Side-chain replacements in an antibody Fv against PRTRC system protein C

The target is PRTRC system protein C from Chloroflexota, or possibly one domain of it: MTERTNDTQPRIFKTGSTTITEDESTSGLTAEQVRDVLKYQFPEVANATINTRTTHDGQEIIEFLPKPGRKG

The starting Fv, with its heavy and light variable domains, is: VH: QVQLQESGPGLVKPSQTLSLTCSFSGFSISTPNYGYGWIRQPSGKGLEWLAYIDSDDDTEYNPSLKSRLTISKDTSKNQVSLKITSVTAADTAVYFCARIWLFIATYWGQGTLVTVSS VL: DIQMTQSTSSLSASVGDRVTITCRASQRIYNGVAWYQQKPGKAVKLLIYYNKFVFSGVPSRFSGSGSGTDYTLTISSLQQEDFATYFCQQLLSNPRTFGQGTKLEIK

This is the structural model for those sequences.
Amino acid sequence: MTERTNDTQPRIFKTGSTTITEDESTSGLTAEQVRDVLKYQFPEVANATINTRTTHDGQEIIEFLPKPGRKG
Amino acid sequence: QVQLQESGPGLVKPSQTLSLTCSFSGFSISTPNYGYGWIRQPSGKGLEWLAYIDSDDDTEYNPSLKSRLTISKDTSKNQVSLKITSVTAADTAVYFCARIWLFIATYWGQGTLVTVSS
Amino acid sequence: DIQMTQSTSSLSASVGDRVTITCRASQRIYNGVAWYQQKPGKAVKLLIYYNKFVFSGVPSRFSGSGSGTDYTLTISSLQQEDFATYFCQQLLSNPRTFGQGTKLEIK
């Protein structure tokens, strides 16, 4: 009975200037698996460095940070 | 929990404008990062992608139909709408709405039949 | 437009069989494929997205594979409830076109 208690909060994904609240389809995926999903719409994510943090309020955030590229 | 329900006129005469509405329950269309799409299926045929609107109100239309299509959102009514102008018999189909995440149609309505006939 | 071709329009199989349904894109789509199940009078259901990911609540007997232009939906052990029509869709560019569908009939 999911409506009786709060489930875990959806994670937040950040890529560049874009902020995405996760859909239930990704809730069981690792950050690396989430990168593999996101890269199809956000190609810059494919080689991104992953940073995971939790805000004071308990919000999980996964940041996909661009690496300095060999070719621009 | 997320439910989508299409509503439409059932029967439309040629040359008229077809108006369709998708009503959401268990989900708010003001939720960031979701889009909404319309897909149709003529009898005995495959699925045809028609139109898409994202959370920023940016739209995509199937190029073969785009001069006749308008997709819109009304967040206060929790509804997404499609209009098709100048209909012909070729527009007879079951029309589906869908909630879209990363261009994936995660949930669909059950569809509504629209017949274009004199 | 990218065309998606499901060359088999109808397929018969028995409960317990391994079933494969294929889809060919007219150009490379880089795993940008989704698979859907349609039963008469019911909402279409998403099964597989971006080729490899199984949607929430979908049984593990469903899987996607392929690359380039050739993609496959596999049902590893067919169940009676799997009688349906299956569609692929390319997710790469507008319009996000569908295959014609493959109807799976259970003997």
């Amino acid at each position: 009975m999911t409506e009786r208690t709060n489930d875990t909060q959806p994670r937040i994904f950040k890529t560049g200037s874009t902020t995405i609240t996760e859909d239930e389809s990704t809730s069981g995926l690792t950050a690396e698996q989430v990168r593999d999903v996101l890269k199809y719409q956000f190609p810059e994510v494919a080689n991104a460095t992953i940073n995971t943090r939790t805000t004071h309020d308990g919000q999980e955030i996964i940041e996909f940070l661009p690496k300095p590229g060999r070719k621009g | 929990q997320v439910q989508l329900q299409e509503s439409g006129p059932g029967l439309v005469k040629p040359s008229q404008t077809l108006s369709l509405t998708c009503s959401f329950s268990g989900f708010s269309i003001s939720t960031p990062n979701y889009g909404y799409g319309w897909i149709r299926q003529p009898s005995g045929k495959g699925l045809e992608w028609l139109a898409y609107i994202d959370s920023d109100d940016d739209t995509e239309y199937n190029p073969s139909l785009k001069s006749r299509l308008t997709i819109s959102k009304d967040t206060s009514k929790n509804q997404v709408s499609l209009k098709i102008t100048s209909v012909t018999a070729a527009d007879t189909a079951v029309y589906f709405c869908a909630r879209i995440w990363l261009f994936i149609a995660t949930y669909w309505g059950q569809g509504t039949l629209v017949t274009v006939s004199s | 437009d990218i065309q998606m071709t499901q060359s088999t329009s109808s397929l018969s199989a028995s409960v317990g069989d391994r079933v494969t349904i294929t889809c060919r894109a007219s150009q490379r789509i880089y795993n940008g494929v989704a698979w859907y199940q349609q039963k008469p009078g019911k909402a279409v259901k998403l099964l597989i997205y971006y080729n490899k990911f199984v949607f929430s609540g979908v049984p593990s007997r469903f899987s996607g594979s392929g690359s380039g232009t050739d993609y496959t939906l596999t049902i590893s052990s067919l169940q009676q409830e799997d009688f349906a029509t299956y569609f692929c869709q390319q997710l790469l560019s507008n319009p996000r076109t569908f295959g014609q569908g493959t109807k799976l009939e259970i003997k």

Numbering runs sequentially along each chain and follows no antibody scheme. All structures and changes in binding here are computed by a model, and none is measured.

The site on the target runs from a strand, Thr18 to Thr21, through an acidic loop carrying Glu22, Asp23 and Glu24, to a helical surface presenting Asp36, Val37, Tyr40 and Gln41. In the starting complex, heavy CDR-H1 lies along the strand, heavy CDR-H3 faces the loop and reaches across to Gln41, and the light chain covers much of the helical surface. Heavy Arg99 forms salt bridges with target Asp23 and Glu24.

1. Carrying heavy N33W, the Fv is predicted to bind less well than the starting design. Asn33, in CDR-H1, hydrogen-bonds to the backbone of target Thr19 and Thr21 and rests against Ile20. The variant cannot be placed reliably, but a bulky indole seems a poor substitute for a small amide that both donates and accepts hydrogen bonds.

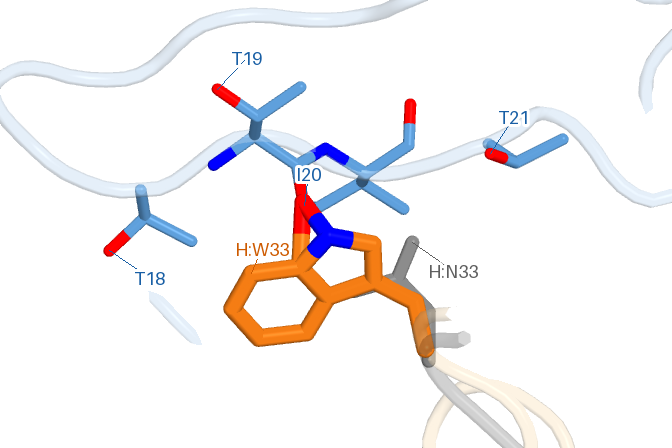
Heavy N33W beside target Thr18 to Thr21, with the old side chain in gray, the new one in orange and target residues in blue. Throughout, dashed lines are the polar contacts of just the one model drawn; only those that persist from model to model count as bonds in the text.

2. It would seem that heavy N33L leaves predicted affinity lower. Leucine is close to asparagine in size, but its side chain cannot hydrogen-bond to the target strand. Although the resulting geometry is uncertain, this suggests that polarity matters here as well as fit.

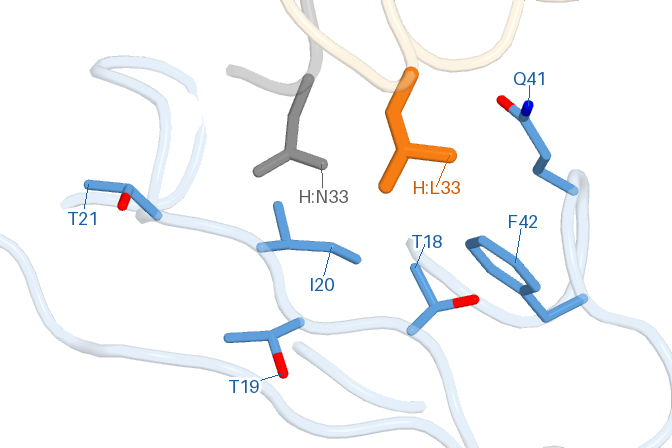
Heavy N33L with target Thr18 to Thr21, Gln41 and Phe42.

3. With heavy T106R, computed binding moves downward. Thr106, in CDR-H3, only grazes target Asp23. An arginine near an acid sounds attractive, but the model gives no dependable arrangement for it, and so slight an original contact does not explain the loss.

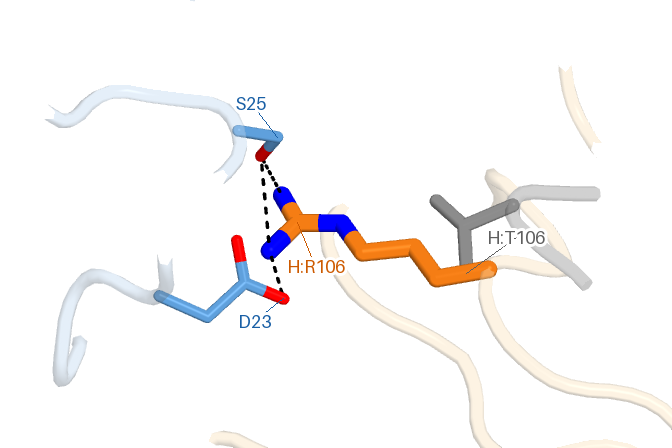
Heavy T106R near target Asp23 and Ser25.

4. Judged against the starting design, still the best so far, the heavy W101H variant has a looser modelled hold. Trp101, in CDR-H3, lies against target Ile20, Asp23 and Thr26, spanning strand and loop. Histidine's smaller ring probably covers less of that surface, though its position is unresolved.

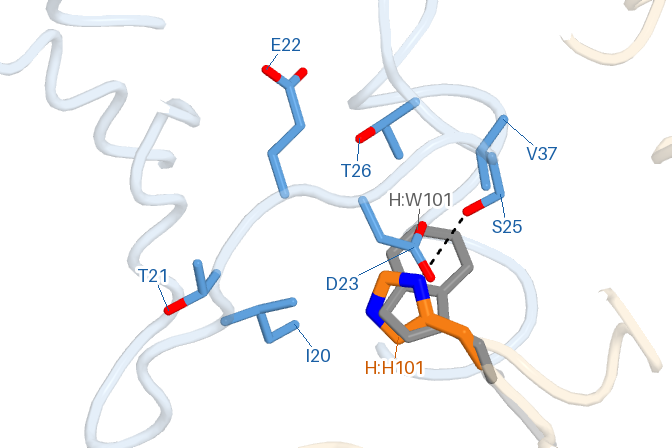
Heavy W101H with target Ile20, Asp23 and Thr26.

5. The thing to know about heavy W101L is that it weakens the predicted interaction. Leucine keeps hydrophobic character but gives up the reach and flat face of the indole. With no trustworthy structure for the variant, we can only infer that being greasy is not enough here.

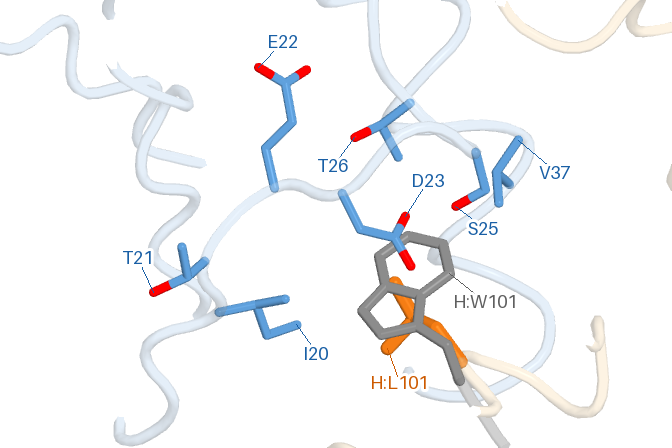
Heavy W101L beside target Ile20 to Asp23.

6. With heavy L102N, the Fv's expected binding is impaired. Leu102, in CDR-H3, sits against target Gln41. Asparagine could in principle hydrogen-bond to a glutamine, but no well-defined complex supports that, and the loss of nonpolar packing is a plausible cost.

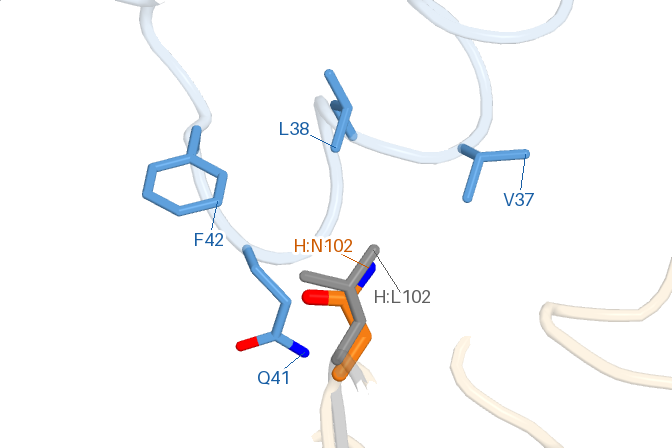
Heavy L102N, laid onto the earlier design's pose, with target Val37, Leu38, Gln41 and Phe42.

7. Light F53T appears to lower the computed affinity. Phe53, in CDR-L2, covers target Leu29, Asp36 and Val37, a partly hydrophobic patch where loop meets helix. The new contacts are uncertain, but a short, branched threonine is unlikely to span that patch as a ring does.

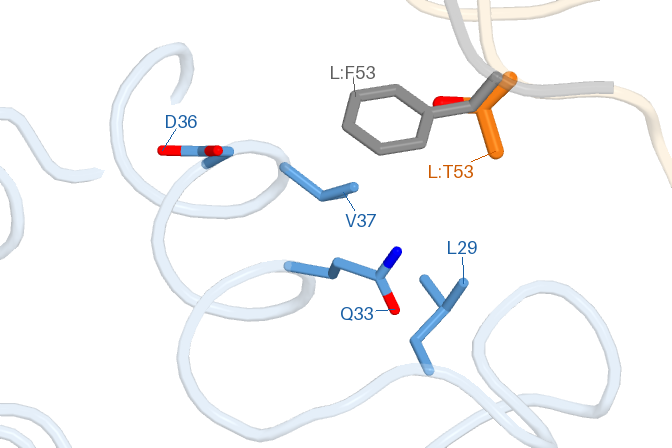
Light F53T with target Leu29, Gln33, Asp36 and Val37.

8. For heavy W101K, the direction of predicted binding is downward. Lysine offers a positive charge near target Asp23 at the price of the indole's packing. The model does not settle on a binding mode, and charge alone apparently fails to repay that price in this design.

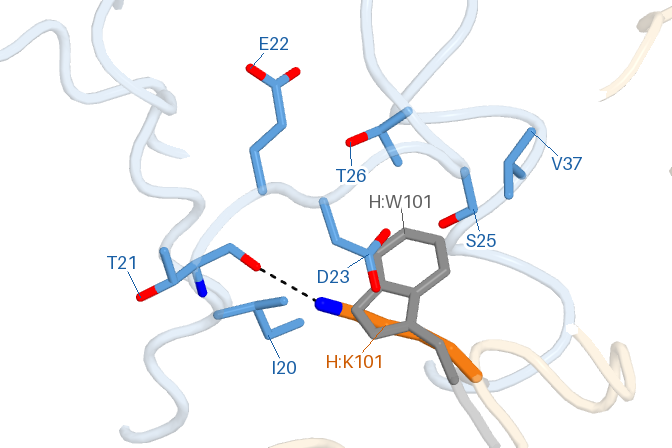
Heavy W101K near target Ile20, Glu22, Asp23 and Thr26.

9. Compared with the best design so far, the heavy W101F variant is predicted to grip the target more loosely. Phenylalanine is aromatic, but smaller than tryptophan and without its NH. Its placement is doubtful, so it is unclear which difference matters against target Ile20, Asp23 and Thr26. The starting design stands.

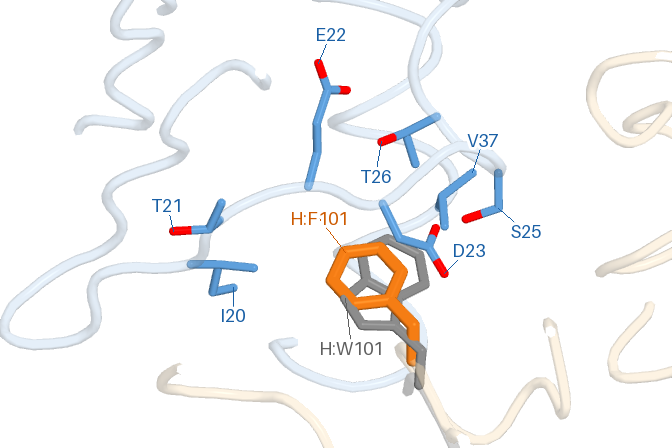
Heavy W101F among target Ile20, Asp23, Thr26 and Val37.

10. Heavy F103L strengthens the modelled interaction and is carried forward. Phe103, in CDR-H3, leans on target Gln41, whereas leucine merely brushes Tyr40. Elsewhere, the backbone of light Tyr30 gains a hydrogen bond to target Tyr40, while light Asn31 and Tyr50 lose theirs to target Tyr40 and Gln41, respectively. Light Phe53 also leaves target Asp36. These contacts do not obviously add up to a gain; perhaps the smaller side chain lets the helix settle more comfortably.

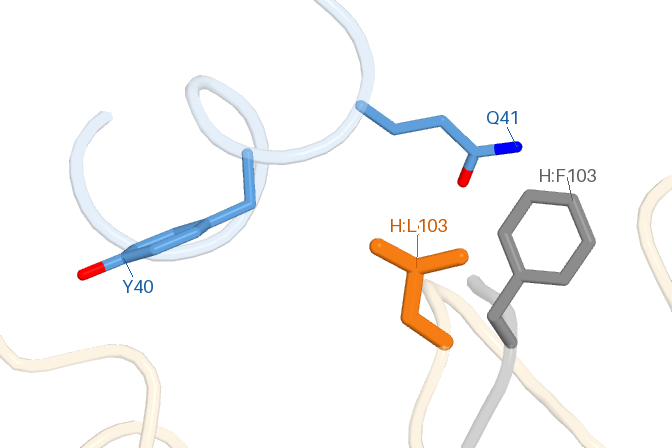
Heavy F103L beside target Tyr40 and Gln41.

11. Carrying light F53Y, the Fv improves in predicted binding over the best design so far, and the replacement is kept. In this background Phe53 contacts target Leu29, Gln33 and Val37. Tyrosine preserves that packing and adds a hydrogen bond to target Asp36. A hydroxyl meeting a carboxylate at the patch's edge probably explains the gain, even though light Tyr49 loses its packing against target Ser25.

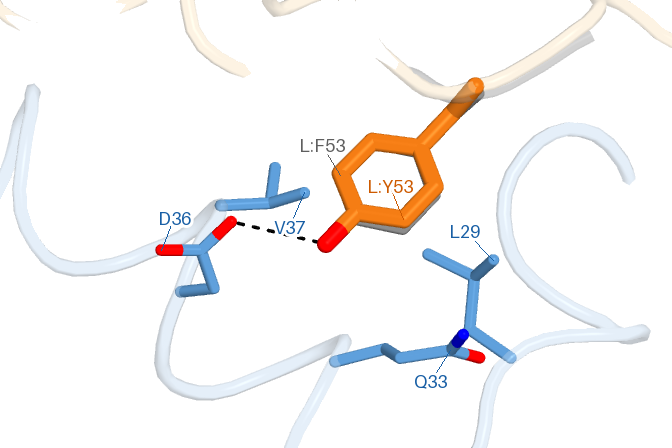
Light F53Y with target Leu29, Gln33, Asp36 and Val37.

12. It would seem that light Y53S leaves computed affinity far lower. Serine keeps a hydroxyl but lacks the ring that covers the patch and carries that hydroxyl out to target Asp36. No reliable complex emerges, but together with the threonine result, this points to the ring as the main requirement.

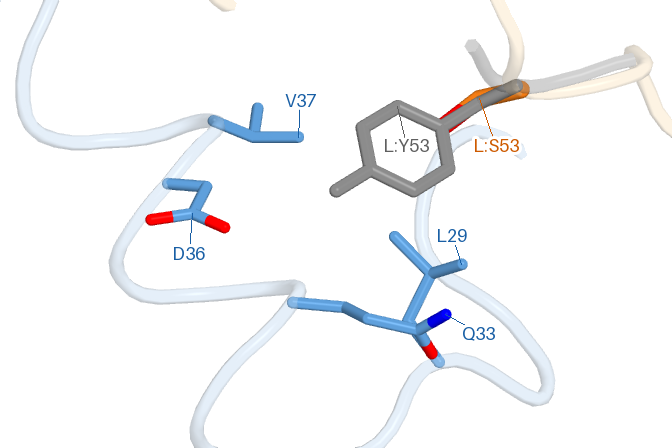
Light Y53S near target Leu29, Gln33, Asp36 and Val37.

13. Heavy N33D sends predicted binding downward. Aspartate retains the contact with target Ile20 and the hydrogen bond to the Thr21 backbone, but loses the one to Thr19. The shape is almost unchanged, so the missing amide donor is a likely cause. A negative charge near the acidic loop may also hurt.

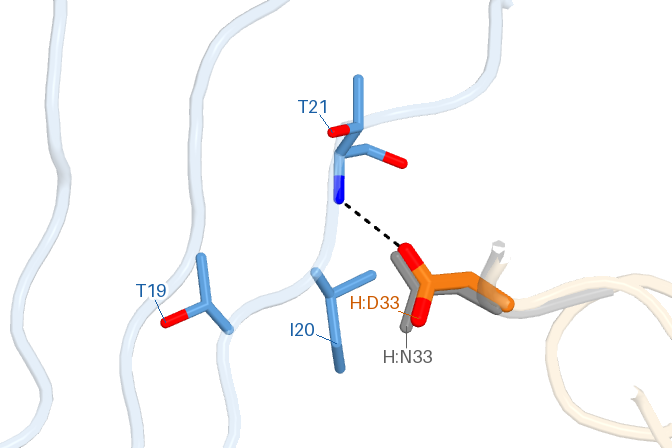
Heavy N33D beside target Thr19, Ile20 and Thr21.

14. Judged against the best design so far, the heavy N33E variant's modelled hold is far looser. Glutamate shares aspartate's charge and lack of a donor, and its extra length may also spoil the fit against the target strand. That remains an inference, since the variant cannot be positioned with confidence.

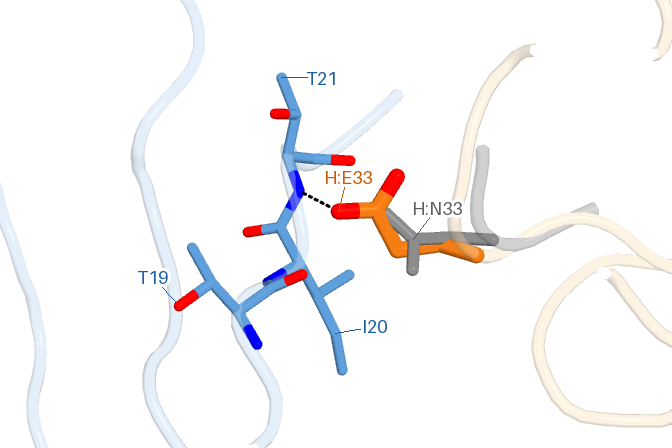
Heavy N33E with target Thr19, Ile20 and Thr21.

15. The thing to know about heavy W101R is that it greatly strengthens the predicted interaction, and it is carried forward. At this stage Trp101 rests on target Ile20, Glu22 and Asp23. Arginine still lies against Asp23, forms a salt bridge with it and hydrogen-bonds to the target Thr21 backbone. Heavy Tyr107, light Phe55 and light Ser56 gain packing against target Glu24, while heavy Leu102 loses contact with target Leu38. The flat guanidinium can engage acid and backbone together, which may set it apart from lysine. However, the other replacements at this position lack heavy F103L + light F53Y, so the comparison is imperfect.

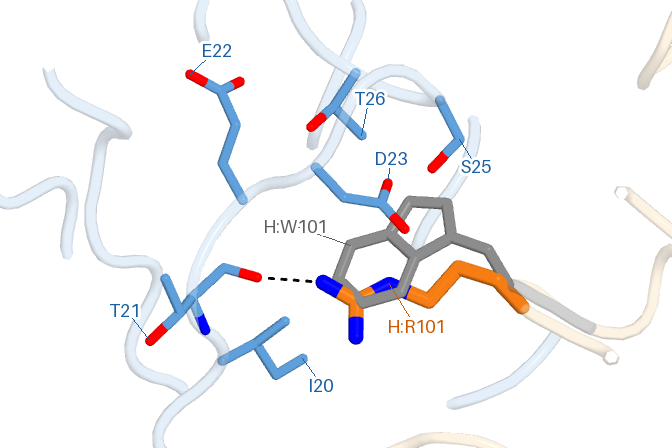
Heavy W101R with target Ile20, Thr21, Glu22 and Asp23.

16. With heavy L103R, expected binding is about unchanged, so leucine stays. Leu103 now nestles against target Tyr40 and Gln41, and arginine exchanges that packing for a hydrogen bond to the Tyr40 backbone. The trade appears roughly even.

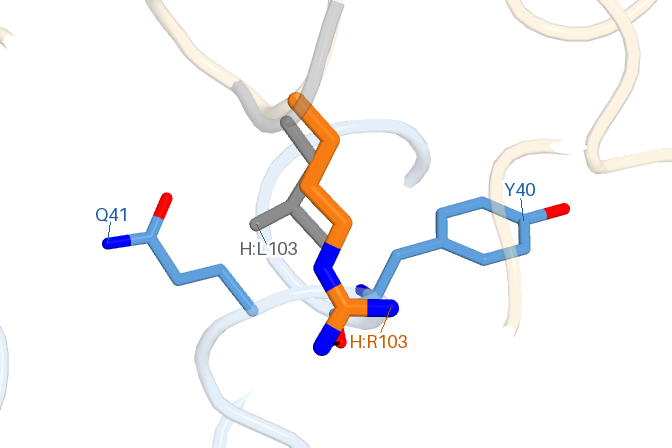
Heavy L103R beside target Tyr40 and Gln41.

17. Heavy Y34V appears to leave predicted affinity lower. Tyr34, in CDR-H1, both touches target Asp23 and hydrogen-bonds to it, whereas valine makes no persistent contact with the target. Light Tyr49 regains packing against target Ser25, but that seemingly cannot offset the missing ring and hydroxyl.

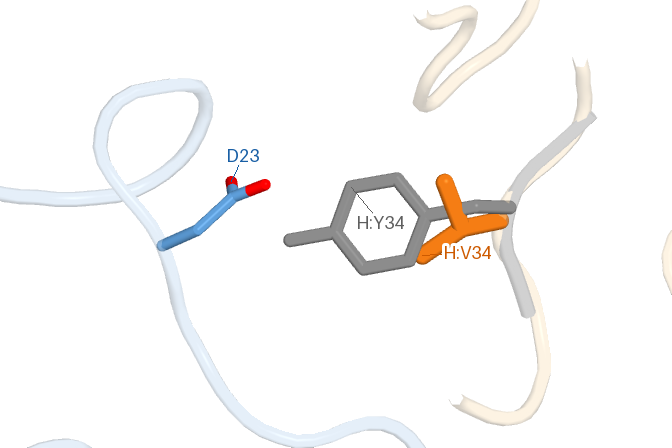
Heavy Y34V near target Asp23.

The best design overall carries heavy W101R + heavy F103L + light F53Y and is predicted to bind far better than the start, with a confidently modelled interface. Its sequence is: VH: QVQLQESGPGLVKPSQTLSLTCSFSGFSISTPNYGYGWIRQPSGKGLEWLAYIDSDDDTEYNPSLKSRLTISKDTSKNQVSLKITSVTAADTAVYFCARIRLLIATYWGQGTLVTVSS VL: DIQMTQSTSSLSASVGDRVTITCRASQRIYNGVAWYQQKPGKAVKLLIYYNKYVFSGVPSRFSGSGSGTDYTLTISSLQQEDFATYFCQQLLSNPRTFGQGTKLEIK

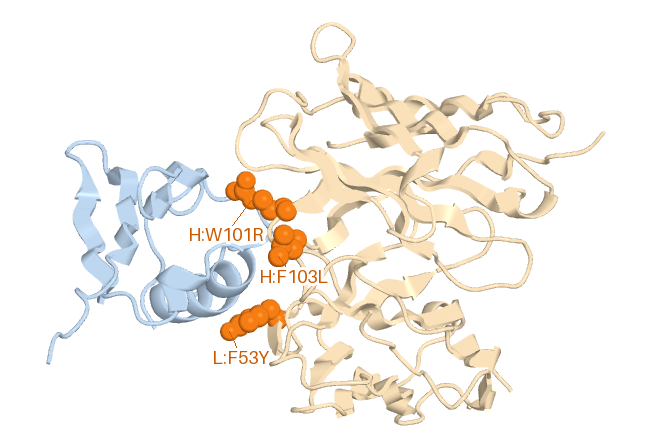
The whole final complex, with the target in pale blue, the Fv in pale orange and side chains that differ from the start as orange spheres.

The predictions favor a binder that surrounds target Asp23 and Glu24 with well-placed positive charges and hydrogen-bond donors, here heavy Arg99 and Arg101 supported by heavy Tyr34 and Tyr107. Along the target strand, they favor the small neutral amide of heavy Asn33. On the helical side, they favor an aromatic ring at light 53, preferably tyrosine to reach target Asp36, and leucine at heavy 102. Heavy 103 does better with leucine than phenylalanine and also tolerates arginine.

They argue against bulky, nonpolar or acidic residues at heavy 33, asparagine at heavy 102, and short side chains at light 53 or heavy 34. Histidine, leucine and phenylalanine are poor choices at heavy 101. Lysine there and arginine at heavy 106 also lower predicted binding, so positive charge seems to help only where its geometry suits the acidic loop.